A tryptophan, carried on a loop beside a sheet of mixed greasy and polar side chains, is the most distinctive residue at this site. The target is a Zn-ribbon domain-containing OB-fold protein from Gammaproteobacteria, and the binder is a 94-residue minibinder. All structures and binding outcomes here are computed, not measured.

Target sequence: MENSMETNYQEALEKGWAAPVAKDTFTFGEDGKPHFVASKCTHCGTAVFPAVLRCPNCFKADMTHTPLATGGELKSFTVVRQGSPDWKGDVPYIIAQVTTDDGVKILTQLLGCAPEQAEIGMRVETDVRPLFNDAEDRQVLGPVFIPA

Starting binder: GRKYRVRIRFISTNGYLKDFIYEIVKYPIDEGFVRMVVTSVKKEGNKVYVDVDAEVDHDDEEIALEVLNDMVELFLEHLVFMGLKDVTKRIELQ

Folding the sequences together gives this model.
């Protein structure tokens, strides 16, 4: 508990001590909580993650970035027990399909539970975690899900 | 609309390639535009090959293929995002 308060990923990103896994994939809200960032079509309302420039439903190039609800439901997952040769994170790890409470499908990691604890239908919430280190040995941060 | 069939081959040295691709096709980003199914998983030497058949439904062929290509590039970014780098792909219109 106290150790999580010592880790300020928002500050680390702002000061360049850490890097995001990809630009515009997450943001911190006014409450300090992380949110996945989707693109949402201003014409038909379709929202997708990661952000795209052209709507996959109506094909108009009129997308805006929108932060998503922090909560969601686990829809499927796979346990990866051996990473690629350059994988620096822990194994096993879980790749997970989550539908956010605002209905957007996200494929990313599920952390904070053992593989045998993951159950389809469980509640999850957004967090930001170090995923790996880059070539300059900086932490690369990405949005993930954890048990709610 | 008109239907276009595309074959996508993914190639990696990582044996978990198929598991990543299965998750991607199980819950596609947009269910109304494209339907995808894994049709083949092969190992040859140190490489794994996963073939996906995709069906795209749209009136304009050029736009449909452009959107599909953009979606495939997103899938490749997802693989890196989830720790599976060095995946190559080949796309063929059927």
């Amino acid at each position: 508990m106290e150790n999580s308060m010592e880790t300020n990923y928002q500050e680390a990103l702002e000061k360049g001590w850490a890097a995001p896994v990809a630009k515009d994939t997450f943001t911190f809200g006014e409450d300090g909580k992380p949110h996945f960032v989707a693109s949402k079509c201003t014409h038909c309302g379709t929202a997708v993650f990661p952000a795209v420039l052209r709507c996959p439903n109506c094909f108009k190039a009129d997308m805006t970035h929108t932060p998503l609800a922090t909560g969601g439901e686990l829809k499927s997952f796979t346990v990866v027990r051996q990473g690629s040769p350059d994988w620096k994170g822990d194994v096993p790890y879980i790749i997970a399909q989550v539908t956010t409470d605002d209905g957007v499908k996200i494929l990313t990691q599920l952390l904070g539970c053992a593989p045998e604890q993951a159950e389809i239908g469980m509640r999850v919430e957004t967090d930001v975690r170090p995923l790996f280190n880059d070539a300059e040995d900086r932490q690369v941060l990405g949005p993930v899900f954890i048990p709610a | 609309g008109r239907k276009y069939r595309v074959r996508i081959r993914f190639i990696s040295t990582n044996g978990y390639l198929k598991d990543f691709i299965y998750e991607i096709v199980k819950y596609p980003i947009d269910e109304g535009f494209v339907r995808m199914v894994v049709t083949s998983v092969k190992k040859e030497g140190n490489k794994v090959y996963v073939d996906v058949d995709a069906e795209v439904d749209h009136d304009d062929e050029e736009i449909a293929l452009e959107v599909l290509n953009d979606m495939v590039e997103l899938f490749l970014e997802h693989l890196v995002f989830m720790g599976l780098k060095d995946v190559t792909k080949r796309i063929e219109l059927q």

At the start, the binder's first helix lies against the target's Thr78, Val80 and Ile95, and its second against the target's Pro50 and Leu107. Each step makes one or two swaps in the baseline, the best design so far.

Step 1. Is the E23Q, H58M variant predicted to be the better binder?

Result: No, predicted worse. The binder's Glu23, on the first helix, hydrogen-bonds to the target's Ser76 and Thr78, while its His58, on a strand, rests on the target's Phe59. Glutamine keeps glutamate's shape but loses its charge, which may weaken those bonds. The variant has no reliable pose, so neither swap can be singled out, and the baseline stands.

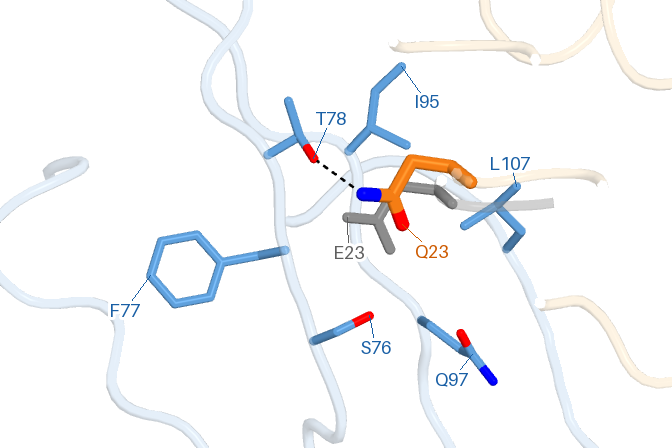
E23Q near the target's Ser76, Thr78 and Gln97, with the old side chain gray, the new one orange and target residues blue. In every panel, a dashed line is a polar contact in that particular model; the text counts only contacts that most of the models share.

Step 2. Is the E31G, M82F variant expected to bind worse than the baseline?

Result: No, it is about equivalent. Glycine removes the salt bridge from binder loop residue 31 to the target's Lys105. On the second helix, Phe82 keeps methionine's packing against the target's Ile95, Leu107 and Thr108, adds Gln109, and trades a backbone hydrogen bond with Tyr93 for packing. A loss and a gain may cancel, or both may be minor. Neither swap is kept.

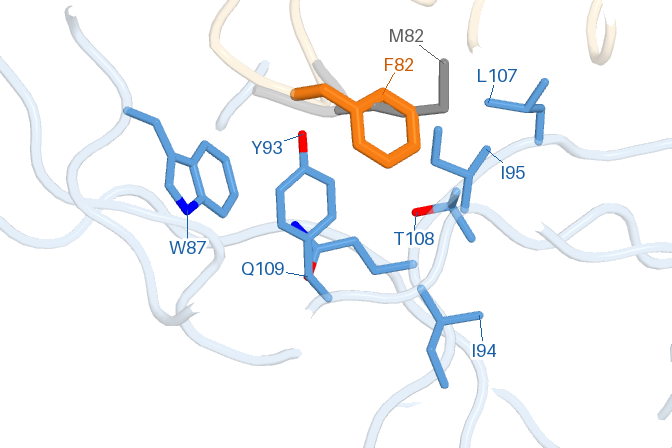
M82F among the target's Tyr93, Ile95, Leu107 and Gln109.

Step 3. If I order the E23Q, M82K variant, should I expect better or worse binding?

Result: Far worse; predicted binding drops sharply, and the baseline stays. No trustworthy pose emerges. Besides altering the binder's Glu23 again, this puts a charge where its Met82 lay against the target's Ile95 and Leu107. Burying lysine there is probably costly, though this swap is never tested alone.

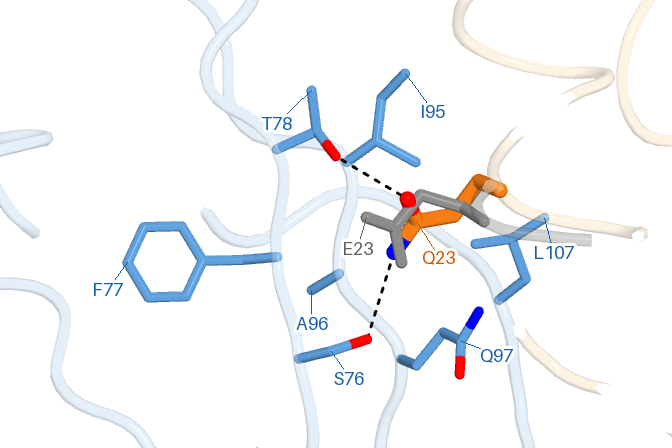
E23Q beside the target's Ser76, Phe77, Thr78 and Gln97.

Step 4. Is L74N predicted to improve the binder?

Result: Yes, predicted better, and it joins the baseline. Leu74, on the binder's second helix, lay against the target's Pro50 and Val52. Asparagine instead hydrogen-bonds to the backbone of Pro50. The gain comes even though the binder's Glu23 loses its bond to the target's Ser76, suggesting that this loop's backbone is better served by a small polar partner than a greasy one.

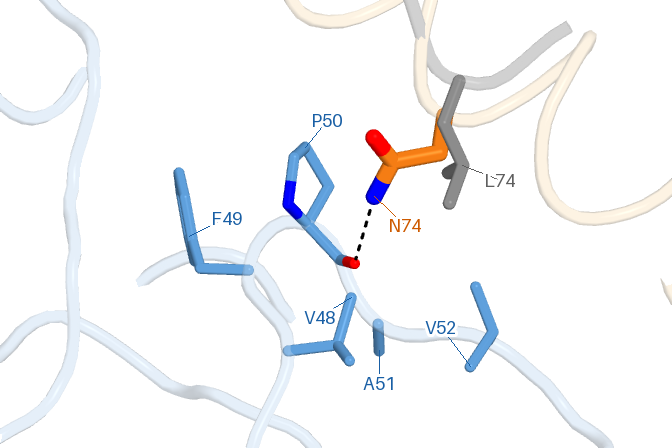
L74N beside the target's Phe49, Pro50 and Val52.

Step 5. Does the V67L, M82F variant bind worse than the baseline in the model?

Result: No, it is better, and both swaps carry forward. On the binder's second helix, Val67 touched the target's Arg54, Pro56 and Phe59, whereas Leu67 has no lasting contact. Phe82 spreads beyond methionine's reach to the target's Trp87, Thr108 and Gln109. The binder shifts, and its Glu23 regains the target's Ser76. A broad ring plausibly suits this patch, but M82F brought no net gain in step 2, so the credit belongs to the pair in this setting.

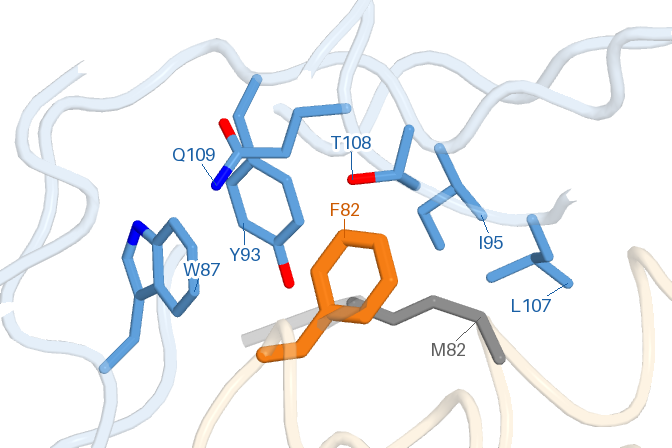
M82F amid the target's Trp87, Tyr93, Ile95 and Leu107.

Step 6. Would an I24V, E66D variant be expected to bind better or worse?

Result: Better; predicted binding improves, and this becomes the baseline. Both swaps shorten a helix side chain. Binder residue 24 only grazes the target's Gln97 before and after, and residue 66 has no stable contact either way. The binder's Phe20 now reaches the target's Trp87, which may help, but the swapped residues' own contacts do not explain the gain.

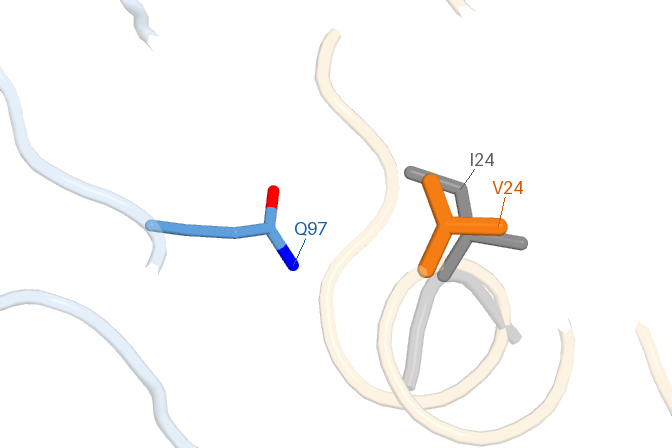
I24V near the target's Gln97.

Step 7. Is the E77I, F81M variant predicted to be the stronger binder?

Result: No, predicted worse, so it is set aside. On the binder's second helix, Ile77 keeps glutamate's contact with the target's Pro50 and adds Ala22. Phe81 covered the target's Val21, Thr25, Phe49 and Pro50; methionine gives up Thr25 and Pro50 and reaches Thr108 and Gln109. The pose moves, breaking the backbone hydrogen bonds from the binder's Gly15 and Tyr16 to the target's Asp86 and Ser84, in the Trp87 loop. A flexible chain may seat the helix less well than a flat ring.

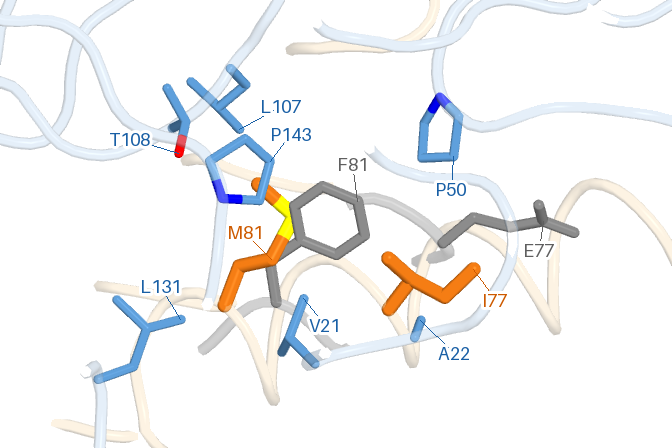
F81M and E77I near the target's Val21, Ala22, Pro50 and Thr108.

Step 8. Is the H58A, V80R variant computed to bind worse than the baseline?

Result: Yes, far worse, and the baseline holds. The binder's His58 has no regular contact by now, and alanine only brushes the target's Phe59. On the binder's second helix, Val80 skimmed the target's Val21; arginine also skims Ala22 and Phe132, with no acidic partner for its charge. The binder shifts and loses those bonds to the Trp87 loop. Either swap could be responsible.

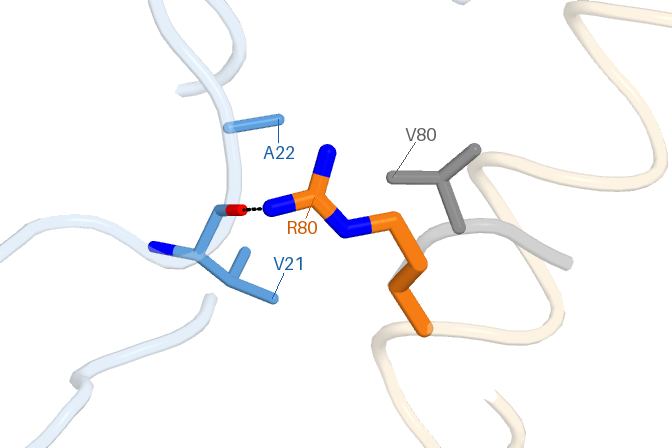
V80R near the target's Val21 and Ala22.

Step 9. Before I order G15F with V80R, is binding predicted to rise or fall?

Result: It falls steeply, and neither swap is kept. Gly15, on the binder's first helix, made a backbone hydrogen bond to the target's Asp86; phenylalanine makes no lasting contact. The binder's Arg80 bonds to the backbone of the target's Val21, but the pose changes. Glycine may allow a close approach to the Trp87 loop that a bulky ring prevents.

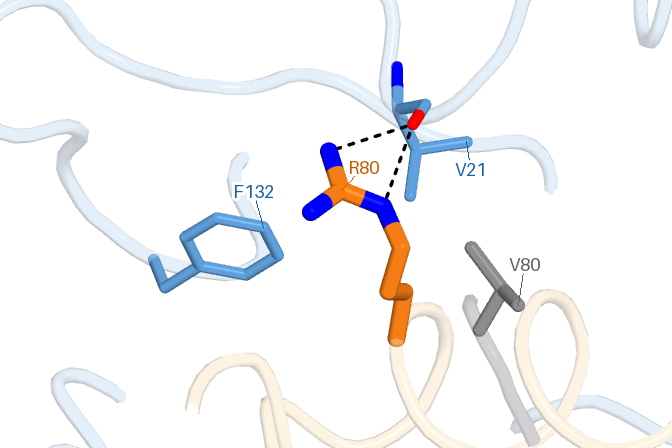
V80R beside the target's Val21 and Phe132.

Step 10. Is the H58A, F81M variant predicted to bind better?

Result: No, predicted far worse, leaving the baseline unchanged. The binder's Ala58 scarcely meets the target's Phe59. Its Met81 keeps the target's Val21 and Phe49 and adds Pro143, but again abandons Thr25 and Pro50 as the pose shifts. Both Met81 variants fare poorly, which hints that the ring matters, though each carries a second swap.

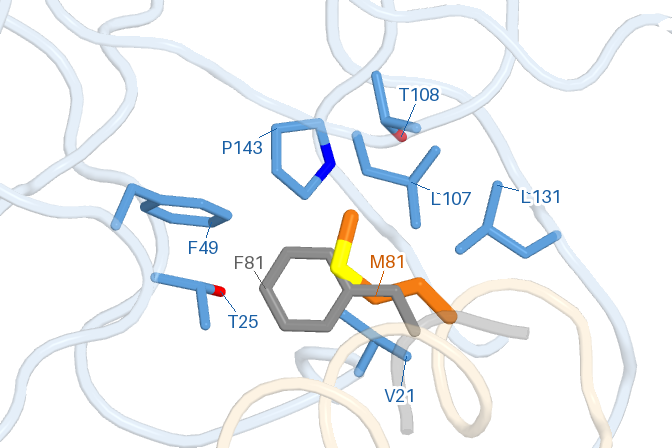
F81M among the target's Val21, Thr25, Phe49 and Pro143.

Step 11. Is the E31N variant expected to be worse than the baseline?

Result: Yes, far worse, and it is dropped. The binder's Glu31 no longer holds its early salt bridge to the target's Lys105, yet asparagine leaves the complex without a dependable pose. Contacts do not explain this. Glycine was tolerated here in step 2, with another swap and an earlier baseline, so the charge need not be the reason.

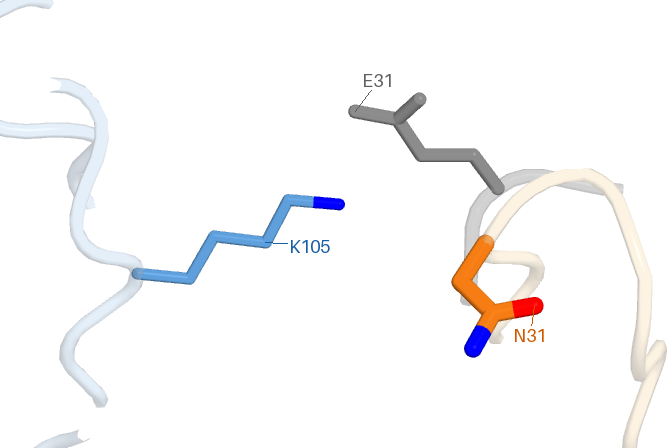
E31N near the target's Lys105, with the variant laid onto the baseline's pose.

Step 12. If I choose L17T with D57E, does modelled binding get better or worse?

Result: Much worse, so the baseline remains. Neither binder position, 17 on the first helix or 57 on a strand, holds on to the target before or after. Still, the binder moves toward the target's Arg54 and Phe59 and loses bonds to the Trp87 loop. Threonine favors helices less than leucine does, so an indirect effect is possible.

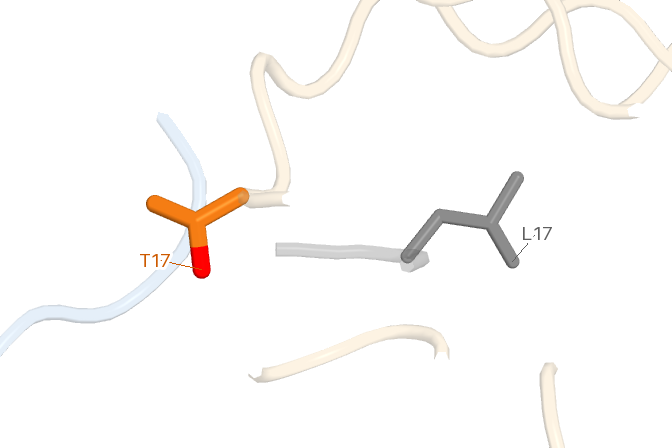
L17T, with the old binder laid onto the new pose and no target residue close enough to draw.

Step 13. Is the E31N, D57E variant predicted to be the better binder?

Result: No, predicted far worse, and it is discarded. The binder's Asn31 gains a contact with the target's Pro56, while residue 57 still makes none. In the shifted pose, the binder's Phe20 leaves the target's Trp87 and its Glu23 loses the bond to Ser76. E31N was damaging alone, so it could account for this result.

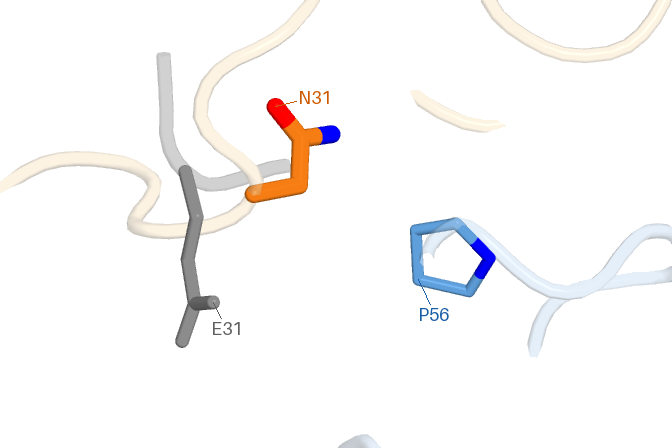
E31N beside the target's Pro56, with the old binder laid onto the new pose.

Step 14. Does F20E make binding worse in the model?

Result: Yes, far worse; the baseline keeps phenylalanine. Phe20, on the binder's first helix, nestles against the target's Trp87, Tyr93 and Ile95. Glutamate retains only Ile95, and the binder slips from the Trp87 loop. This single swap suggests that the aromatic cluster needs a large nonpolar partner and tolerates a charge poorly.

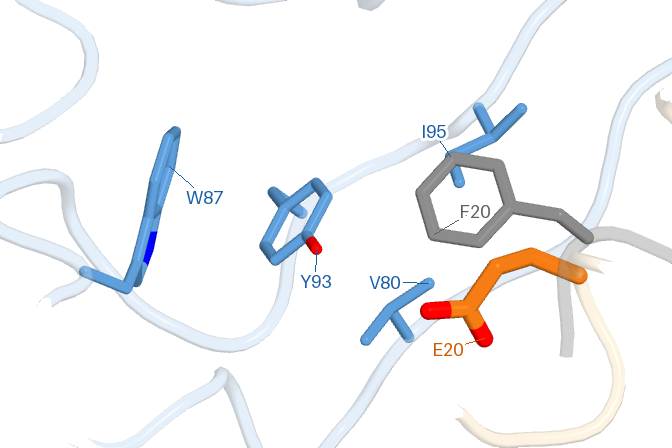
F20E facing the target's Trp87, Tyr93 and Ile95.

Step 15. I'm weighing V25A with V80R. Is it expected to bind better or worse?

Result: Worse; predicted binding drops, and the baseline stays. Position 25, on the binder's first helix, has no firm target contact in either form. The binder's Arg80 bonds to the backbone of the target's Val21 and leans on Phe132, but the bonds to the Trp87 loop go. Every Arg80 variant shifts the pose and does worse, making arginine a likely, though never isolated, cause.

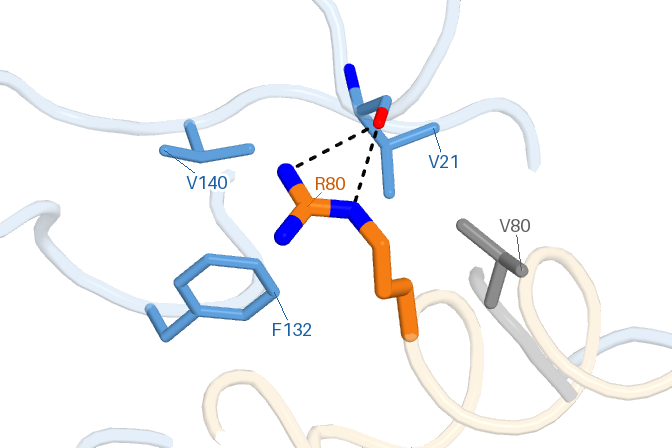
V80R near the target's Val21, Phe132 and Val140.

Step 16. Is the D19I, E77F variant predicted to beat the baseline?

Result: No, predicted far worse, so it is not kept. Asp19, on the binder's first helix, touched the target's Val80; isoleucine does not. The binder's Phe77 extends glutamate's contact with the target's Pro50 to Ala22, Thr25 and Phe49. As in step 7, extra nonpolar contact here accompanies a shift off the Trp87 loop, which may cost more than it brings.

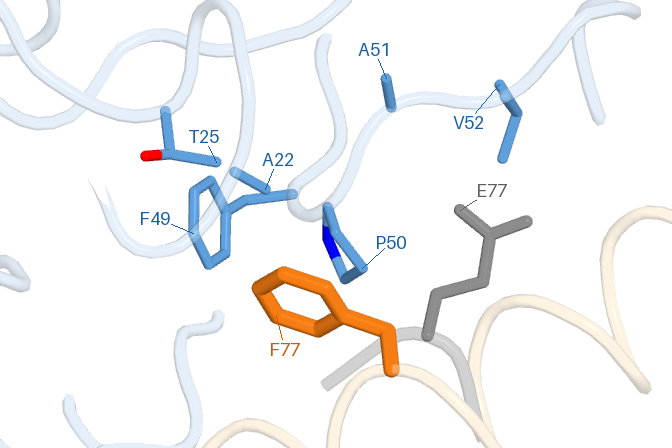
E77F against the target's Ala22, Thr25, Phe49 and Pro50.

Step 17. Is the D70M, H78I variant computed to be the weaker binder?

Result: Yes, far weaker, and the baseline holds. On the binder's second helix, Met70 reaches the target's Val52, Arg54 and Pro56, where aspartate had no steady partner. His78 fitted against the target's Phe49, Pro50, Ile106 and Leu107 and hydrogen-bonded to Leu107's backbone. Isoleucine cannot make that bond and keeps only Pro50 and Leu107 as the pose shifts. Histidine's mix of ring and polar nitrogen probably suits this spot.

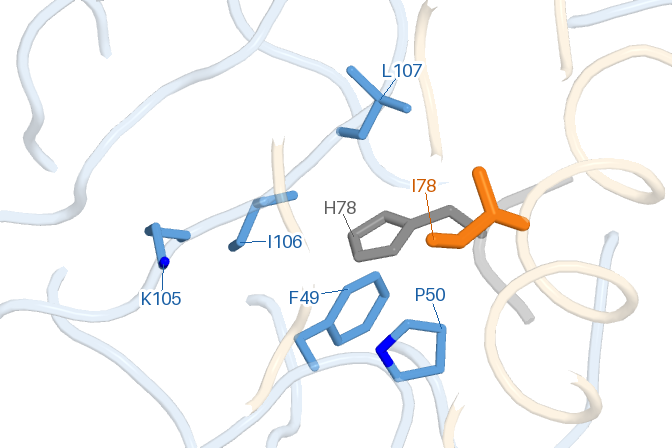
H78I among the target's Phe49, Pro50, Ile106 and Leu107.

Step 18. Should I expect better or worse binding if I order D19E?

Result: Worse; predicted binding declines, and aspartate stays. Glutamate keeps the charge at binder position 19 but loses contact with the target's Val80. The binder's Tyr16, Phe20 and Phe81 also lose contacts with the target's Ser84, Trp87 and Pro50, respectively. Since isoleucine misses Val80 too, aspartate's particular size and shape seem to matter.

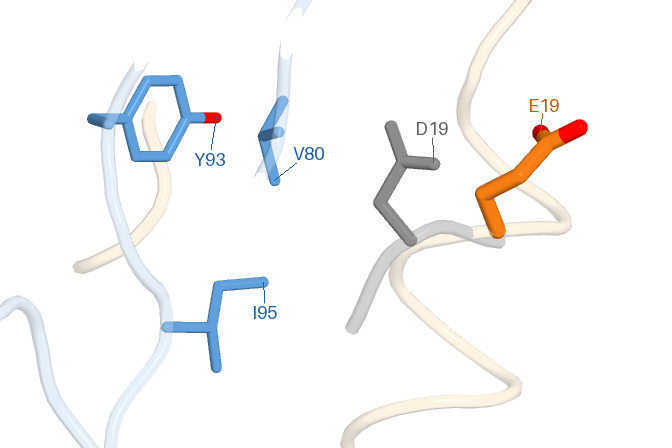
D19E near the target's Val80, Tyr93 and Ile95.

The best design is the baseline from step 6, carrying I24V, E66D, V67L, L74N and M82F. It is predicted to bind far better than the start, with a confidently modelled interface.

Final binder: GRKYRVRIRFISTNGYLKDFIYEVVKYPIDEGFVRMVVTSVKKEGNKVYVDVDAEVDHDDEEIALDLLNDMVENFLEHLVFFGLKDVTKRIELQ

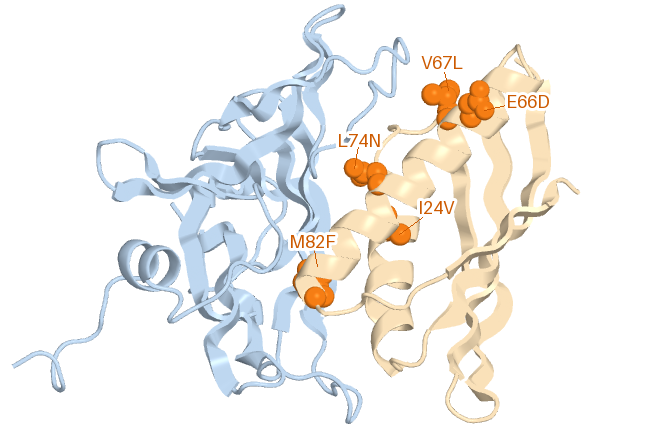
The final complex, with the target pale blue, the binder pale orange and side chains that differ from the start as orange spheres.

The predictions favor a binder with aromatic rings on the target's nonpolar patches: Phe20 and Phe82 against the target's Trp87 and Leu107 region, and Phe81 over its Val21, Phe49 and Pro50. They also favor well-placed polar groups. The binder's Glu23 bonds to the target's Ser76, Thr78 and Gln97, its Asn74 to the backbone around the target's Phe49 and Pro50, and its His78 to the backbone of the target's Leu107. The binder's Gly15 and Tyr16 hold the Trp87 loop, with a short Asp19 nearby. The evidence is most direct at binder positions 19, 20 and 74, where swaps were made alone.

The predictions argue against glutamate at binder position 20 and asparagine at 31 and, less directly, against lysine at 82, arginine at 80 and bulk at 15. Extra contact near the target's Arg54 and Phe59 is not favored when it comes at the expense of the Trp87 loop.